# Reading a nanobody interface on a DUF35 protein

Our target is a DUF35 domain-containing protein from Chloroflexota. The site we are looking at is a largely hydrophobic surface of strands, bordered by loops and by tryptophans from helices. Our binder is a nanobody.

The target sequence, possibly one domain of the protein: MAEYDKQLPLITASNRPFWAAAKRHELVVYKCLNCGSAYLQDSDCTTCGGPRMAWVRASGRGRVFTFCVFHQAFHPAWKGDIPYNVAYVKLDEGPLLVSNIVGCERGDISIGMPVEVVFEDITAEVTLPKFRPVK

The starting nanobody: QVQLQESGGGLVQPGGSLRLSCAASGFTSRDFQDSWVRQAPGEGREWVSSIFSEFGSPMYADSVKGRFTIARDNVKNTLYLLMDSLKSDDTAVYYCARVDGGPFAEPSWGQGTQVTVSS

The predicted pose of the binder on its target:
Amino acid sequence: MAEYDKQLPLITASNRPFWAAAKRHELVVYKCLNCGSAYLQDSDCTTCGGPRMAWVRASGRGRVFTFCVFHQAFHPAWKGDIPYNVAYVKLDEGPLLVSNIVGCERGDISIGMPVEVVFEDITAEVTLPKFRPVK
Amino acid sequence: QVQLQESGGGLVQPGGSLRLSCAASGFTSRDFQDSWVRQAPGEGREWVSSIFSEFGSPMYADSVKGRFTIARDNVKNTLYLLMDSLKSDDTAVYYCARVDGGPFAEPSWGQGTQVTVSS
């Protein structure tokens, strides 16, 4: 297993099903069965307050909501990845997921760009949902 | 979960200045990224500036370089945006955002504060 020296995601009881699905290369969201609002962790619906929630498989598609490209590493573990991007991806189901855009040049990233999930296995326990442009 | 609250918006004339604040409360790990993002009417969300909790230089969008300064007071857990030389196209709702624990998380957002630059 290659040594991963970047900060691992914070996995909690409330988001564990999201990360378990990512380990299976599936994207899931926690969806309100009353109004359809979706989340990335176990919570009551903040839109309507209803308690009927379920984890459901997401499409794996979204659009770049906003992004930035860094030309200096904020942490030494990122030095080999500059220039790197941080993108807020708005999933088709609604939630924002902070991730990286892969599979394209940094200058090709734009707000509103359609993207799809690509899973990167990094440890026995953690698989990262990254995103690539949809053609 | 961190809670964020913006303040300091208002109406200002072109060439004027404002200081926005974003007070953070609740739990955050040591490694987080703070950002300002703005949205003008009918526009997408434009990233404005970012700063990291431990190290790194502040980063700015080209549209605001030299006019805006991001700063963080770690004792008060408060993020600032100092805006000088304001122009009419800086009119927007300004949001602060925090991403805790690196990428691959849902960001926390404030409710936004309106900045209007008009004579």
């Amino acid at each position: 297993m290659a040594e991963y020296d970047k900060q691992l995601p914070l996995i909690t009881a409330s988001n564990r099903p999201f990360w378990a699905a990512a380990k299976r290369h599936e994207l899931v969201v926690y969806k309100c069965l009353n109004c359809g609002s979706a989340y990335l962790q176990d919570s009551d619906c903040t839109t309507c307050g209803g308690p009927r929630m379920a984890w459901v498989r997401a499409s794996g598609r979204g659009r770049v909501f906003t992004f930035c490209v860094f030309h200096q590493a904020f942490h030494p573990a990122w030095k080999g990845d500059i220039p790197y991007n941080v993108a807020y991806v708005k999933l088709d189901e609604g939630p924002l997921l902070v991730s990286n855009i892969v599979g394209c040049e940094r200058g090709d990233i734009s707000i509103g760009m359609p993207v799809e999930v690509v899973f990167e296995d990094i440890t026995a326990e953690v698989t990262l949902p990254k995103f690539r442009p949809v053609k | 979960q961190v809670q964020l609250q913006e303040s300091g918006g208002g109406l200002v004339q072109p060439g004027g200045s404002l200081r926005l604040s974003c007070a953070a409360s609740g739990f955050t790990s040591r490694d987080f990224q703070d950002s300002w993002v703005r949205q003008a009417p009918g526009e997408g969300r434009e990233w404005v500036s970012s700063i990291f909790s431990e190290f790194g230089s502040p980063m700015y969008a080209d549209s605001v370089k030299g006019r805006f300064t991001i700063a963080r007071d770690n004792v008060k857990n408060t993020l600032y945006l100092l805006m000088d030389s304001l122009k009419s196209d800086d009119t927007a709702v300004y949001y602060c955002a925090r991403v805790d624990g690196g990428p691959f998380a849902e960001p926390s957002w404030g409710q936004g504060t309106q900045v209007t630059v008009s004579s």

The structures here are predicted, and every change in binding is calculated from them rather than measured. Numbering runs sequentially along each chain, without an antibody scheme. We compare each mutant with its parent, the best design so far.

At the outset, the nanobody's CDR3 pairs its backbone with target V98, while CDR2 meets target F70 and F74. Framework residues R45, W47 and W109 lie against the target's strands.

## 1. Q33M

We begin in CDR1 with Q33M, where the glutamine just grazes target F70. The calculation has no real preference, so we keep the parent. Methionine does settle against F70, but that closer contact brings no evident gain here.

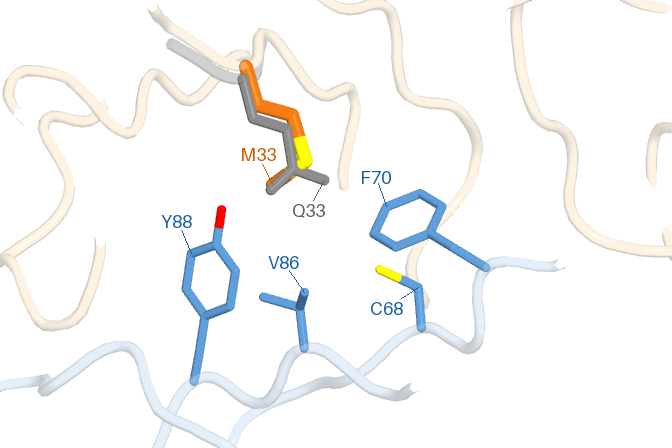
Q33M near target F70, V86 and Y88, with the old side chain gray, the new one orange and target residues blue. Throughout, dashed lines are the polar contacts of just the one model drawn; the discussion ignores those that don't recur across predictions.

## 2. F55S, P58T and P103F

Next we combine F55S and P58T in CDR2 with P103F in CDR3. F55 brushes target F74, and neither proline makes a steady contact. This mutant is strongly favored by the calculation and becomes the parent.

F103 now rests against target F74, W78 and V86. S55 hydrogen-bonds to the backbone of F74, the nanobody's S57 packs against that same residue, and T58 just reaches target Q72. Filling a hydrophobic patch is a plausible explanation, but the mutations arrive together, so we cannot divide the credit.

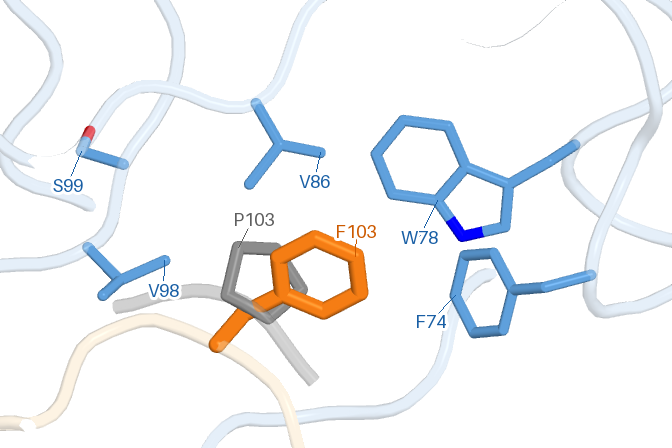
P103F among target F74, W78, V86 and V98.

## 3. S55D

S55D replaces the CDR2 serine that hydrogen-bonds to the backbone of target F74. The calculation disfavors it, and serine stays. Aspartate only skims target F74 and H75, and the nanobody's M59 loses its packing on target Q72. The missing hydrogen bond may be the reason: a hydroxyl can donate one, whereas a charged carboxylate cannot.

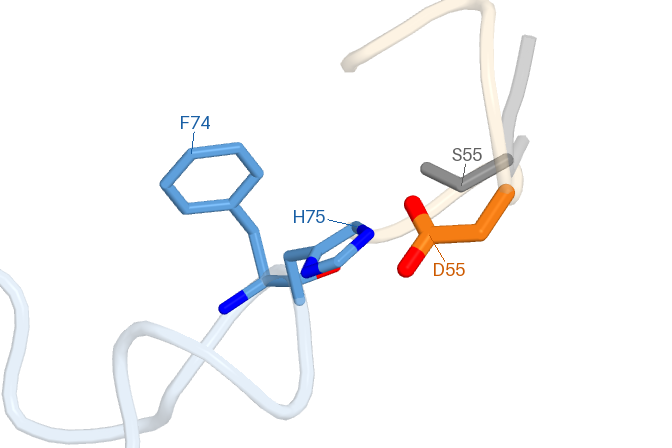
S55D beside target F74 and H75.

## 4. D100R, G101V and F103V

Now consider D100R, G101V and F103V, all in CDR3. In the parent, D100 leans on target L10, G101 lightly touches Q7 and L10, and F103 covers F74, W78 and V86. The combination is heavily disfavored, and we set it aside. No reliable bound arrangement emerges, so we have no new contacts to read. Charge reversal, a stiffer loop or the shorter side chain at 103 could each contribute.

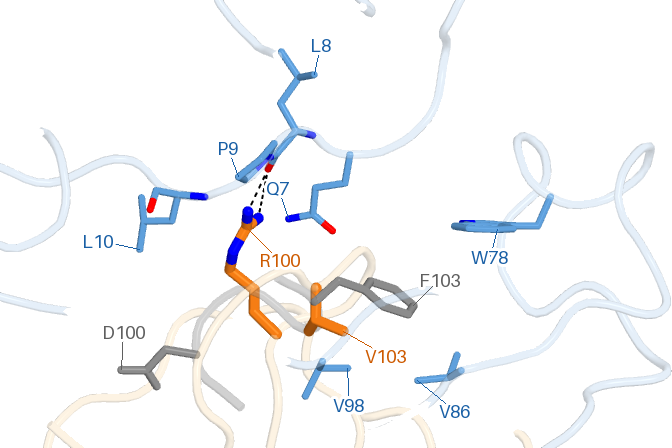
F103V and D100R with target Q7, L10, W78 and V86.

## 5. D31S

In CDR1, D31S changes an aspartate that both packs against target Q7 and hydrogen-bonds to it. The parent is favored over this mutant, so D31 remains. Serine keeps a hydrogen bond but gives up the packing. Elsewhere, the nanobody's W47 loses its backbone hydrogen bond to target T66, and its F52 comes off target F70. Perhaps the whole binder shifts a little.

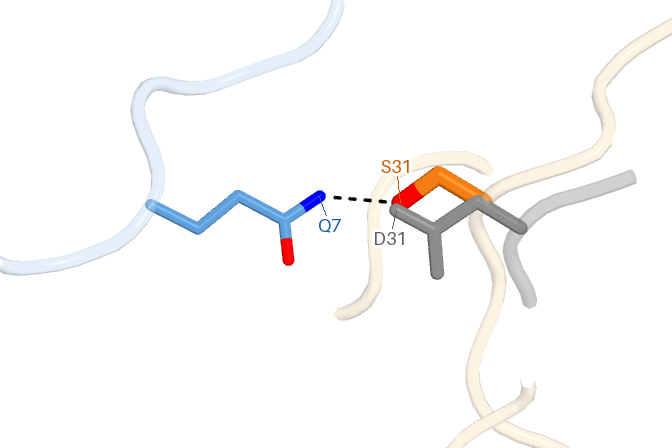
D31S next to target Q7.

## 6. S50F, T58I and G101I

Here S50F and T58I in CDR2 join G101I in CDR3. The old residues make only glancing contacts: S50 with target F70, T58 with Q72, and G101 with Q7 and L10. The calculation strongly disfavors the set, and the parent stands. The mutant cannot be placed on the target with confidence. All the replacements are bulkier, so crowding is possible, though we cannot say where.

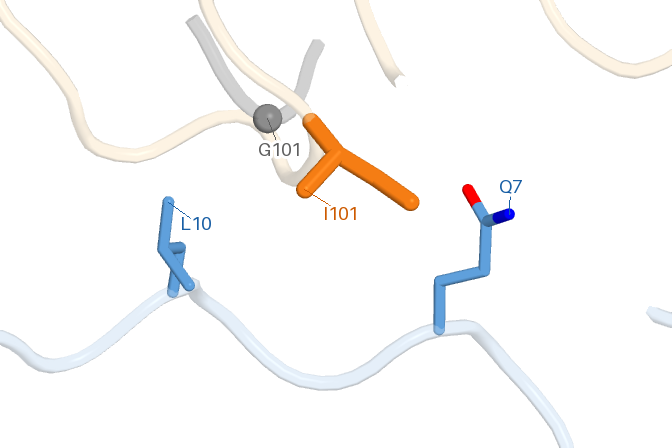
G101I near target Q7 and L10.

## 7. D100S

What about D100S, at the CDR3 aspartate resting on target L10? It is neither favored nor disfavored, and we retain aspartate. Serine hardly reaches L10, which suggests that neither this packing nor the negative charge is essential.

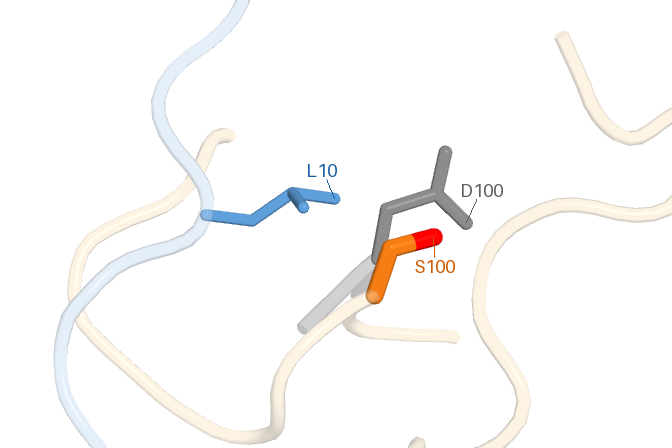
D100S beside target L10.

## 8. G102S

G102S adds a small side chain to a CDR3 glycine that grazes target V98. The calculation favors this mutation, and we carry it forward. Serine makes light contact with target Q7 as well as V98. That hardly explains the gain; possibly serine restricts the loop to a more suitable shape.

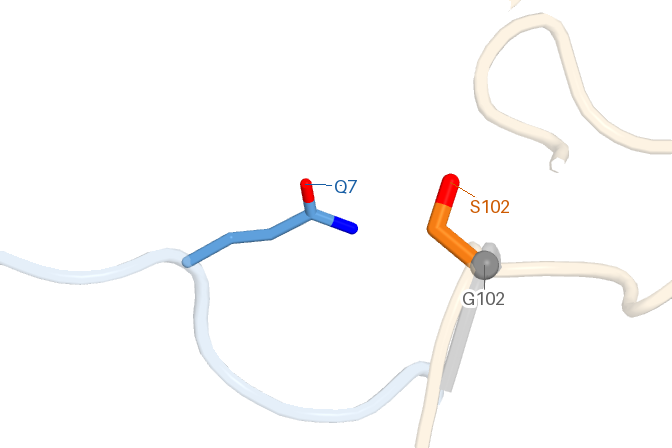
G102S near target Q7.

## 9. F104L

With F104L we reach a CDR3 ring that nestles against target W19, S99, L128 and K130, while its backbone hydrogen-bonds to that of V98. Leucine is sharply disfavored, so phenylalanine stays. The model finds no convincing complex. Since leucine is also hydrophobic, we can infer that this pocket needs the ring's size or flat shape.

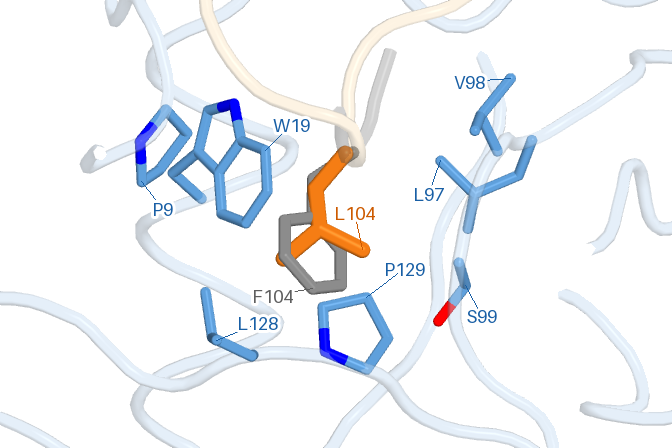
F104L among target W19, V98, S99 and L128.

## 10. P107D

Further along CDR3, P107D replaces a proline lying on target Y88, L96 and V98. The calculation disfavors it by a wide margin, and we keep proline. There is no dependable structure to inspect. Aspartate would probably bury a charge against hydrophobic side chains, and it also removes proline's constraint on the backbone.

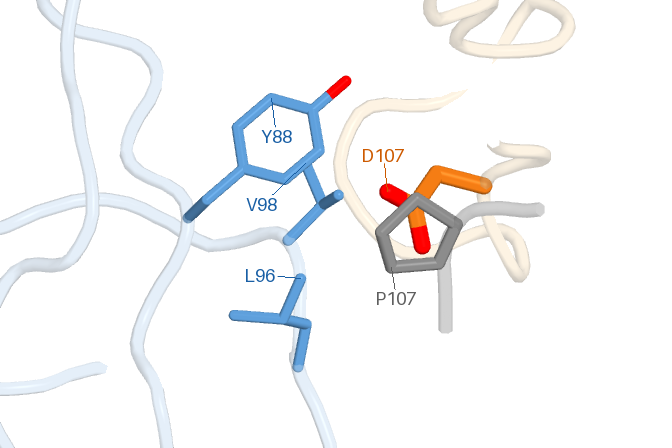
P107D with target Y88, L96 and V98.

## 11. E106D

Next door, E106D shortens a glutamate that packs against target L40 and hydrogen-bonds to its backbone. The result is essentially a tie, leaving the parent in place. Aspartate still contacts L40 but bonds to the backbone of target L96 instead, so one hydrogen bond may compensate for the other.

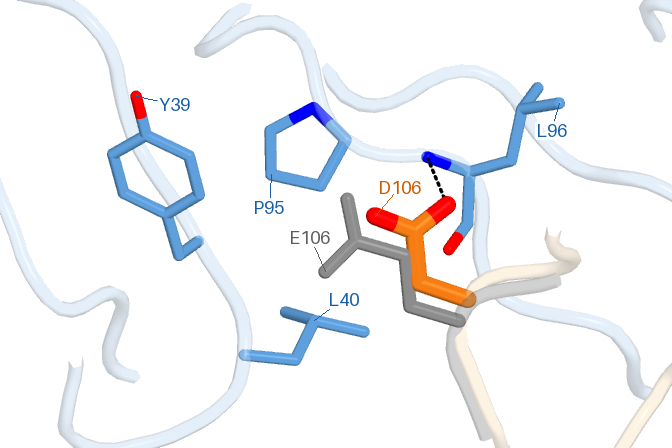
E106D near target L40 and L96.

## 12. F103M

F103M exchanges the CDR3 ring on target F74, W78 and V86 for a flexible chain. The calculation rates the two about equally, and we continue with phenylalanine. Methionine lies against target V86 and S99. Apparently a sizeable hydrophobic side chain can serve here without being aromatic.

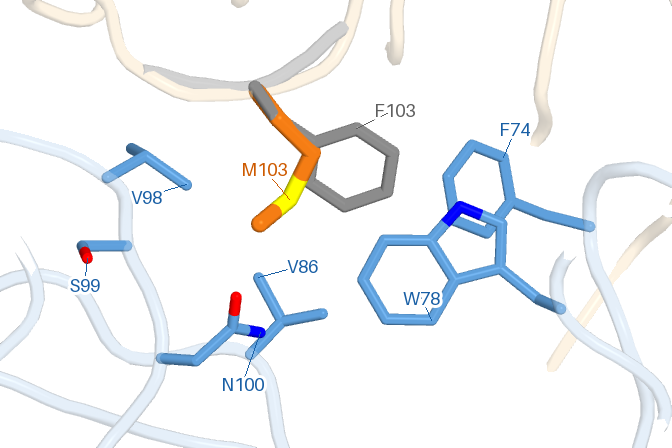
F103M among target F74, W78, V86 and S99.

## 13. Q33M

We return to Q33M in CDR1, where glutamine still only brushes target F70. On this parent it is favored by the calculation, and we adopt it.

Methionine again packs against F70, but now the nanobody's R30 also engages target Q7 and L10 and hydrogen-bonds to the backbone of L8. Meanwhile, the hydrogen bonds from D31 to target Q7 and from S57 to the backbone of target F74 disappear. The mutations adopted since the first mutant may let CDR1 settle differently, which would explain why the same substitution was neutral there.

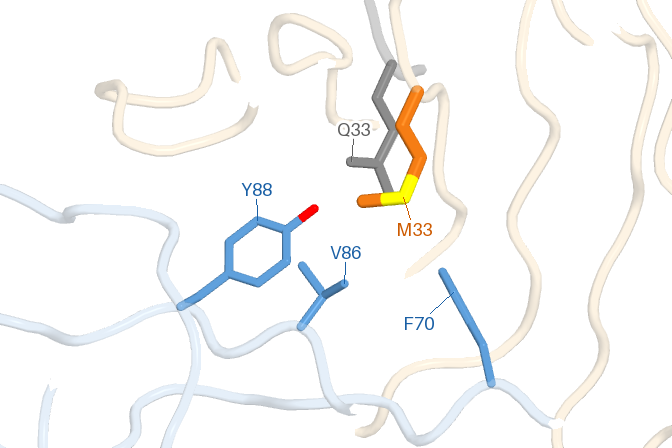
Q33M with target F70, V86 and Y88.

## 14. F104L

We also revisit F104L on the new parent. The ring contacts target W19, S99, L128, P129 and K130, with the backbone still paired to V98. Once again the calculation strongly disfavors leucine, and we discard it. No trustworthy complex is predicted, so the apparent need for the ring holds in both backgrounds.

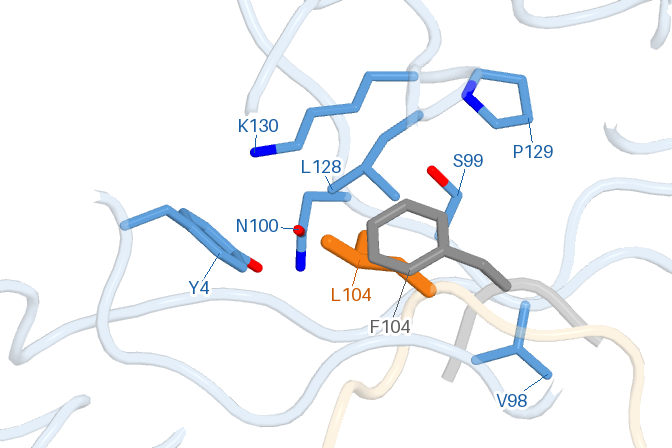
F104L beside target S99, L128, P129 and K130.

## 15. S50W, M59L and S102H

This mutant combines S50W and M59L in CDR2 with S102H in CDR3. In the parent, S50 packs against target F70, M59 against F70 and Q72, and S102 against Q7. The mutant is strongly disfavored, and the parent is retained.

W50 reaches target C68 and F70, L59 keeps only F70, and H102 spreads over Q7, P9 and L10. Framework W47 gains packing on target T66 and Y88, but the nanobody's R30 loses its hold on Q7, L8 and L10. Histidine may displace R30, although we cannot isolate any one mutation. Notice that added packing need not improve predicted binding.

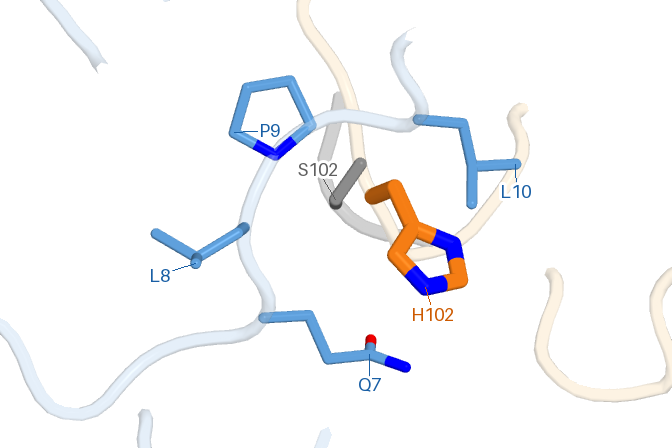
S102H near target Q7, L8, P9 and L10.

## What this target wants

The best design carries Q33M, F55S, P58T, G102S and P103F. The calculation strongly favors it over the start, and its interface is predicted with confidence.

Its sequence: QVQLQESGGGLVQPGGSLRLSCAASGFTSRDFMDSWVRQAPGEGREWVSSIFSESGSTMYADSVKGRFTIARDNVKNTLYLLMDSLKSDDTAVYYCARVDGSFFAEPSWGQGTQVTVSS

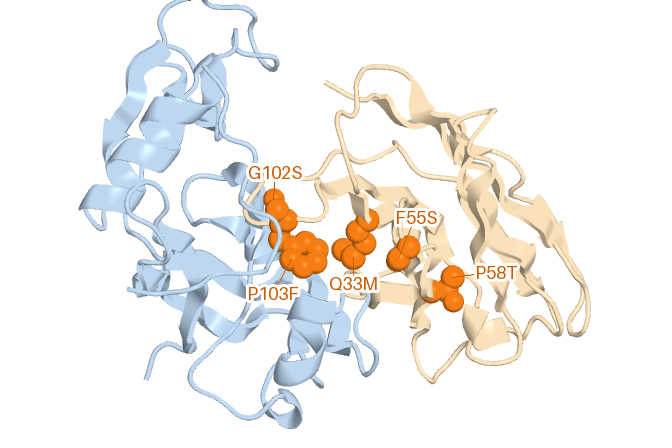
The whole complex, with the target pale blue, the binder pale orange and side chains that differ from the start as orange spheres.

The predictions favor a hydrophobic CDR3 whose backbone pairs with target V98 through F104 and A105. They call for phenylalanine at 104, beside target W19 and L128, and proline at 107, over target Y88 and L96. Position 103 accepts phenylalanine or methionine, and serine is preferred to glycine at 102. There is latitude for serine at 100 and aspartate at 106.

Around that core, the favored design places M33 on target F70, the hydroxyl of S55 at the backbone of target F74, and R30 and D31 near target Q7. Framework R45, W47 and W109 cover the strands, though no mutant tests them.

The predictions argue against leucine at 104, aspartate at 55 or 107, and serine at 31. They also discourage added bulk at 50, 101 and 102, with the caution that this evidence comes only from combined mutations.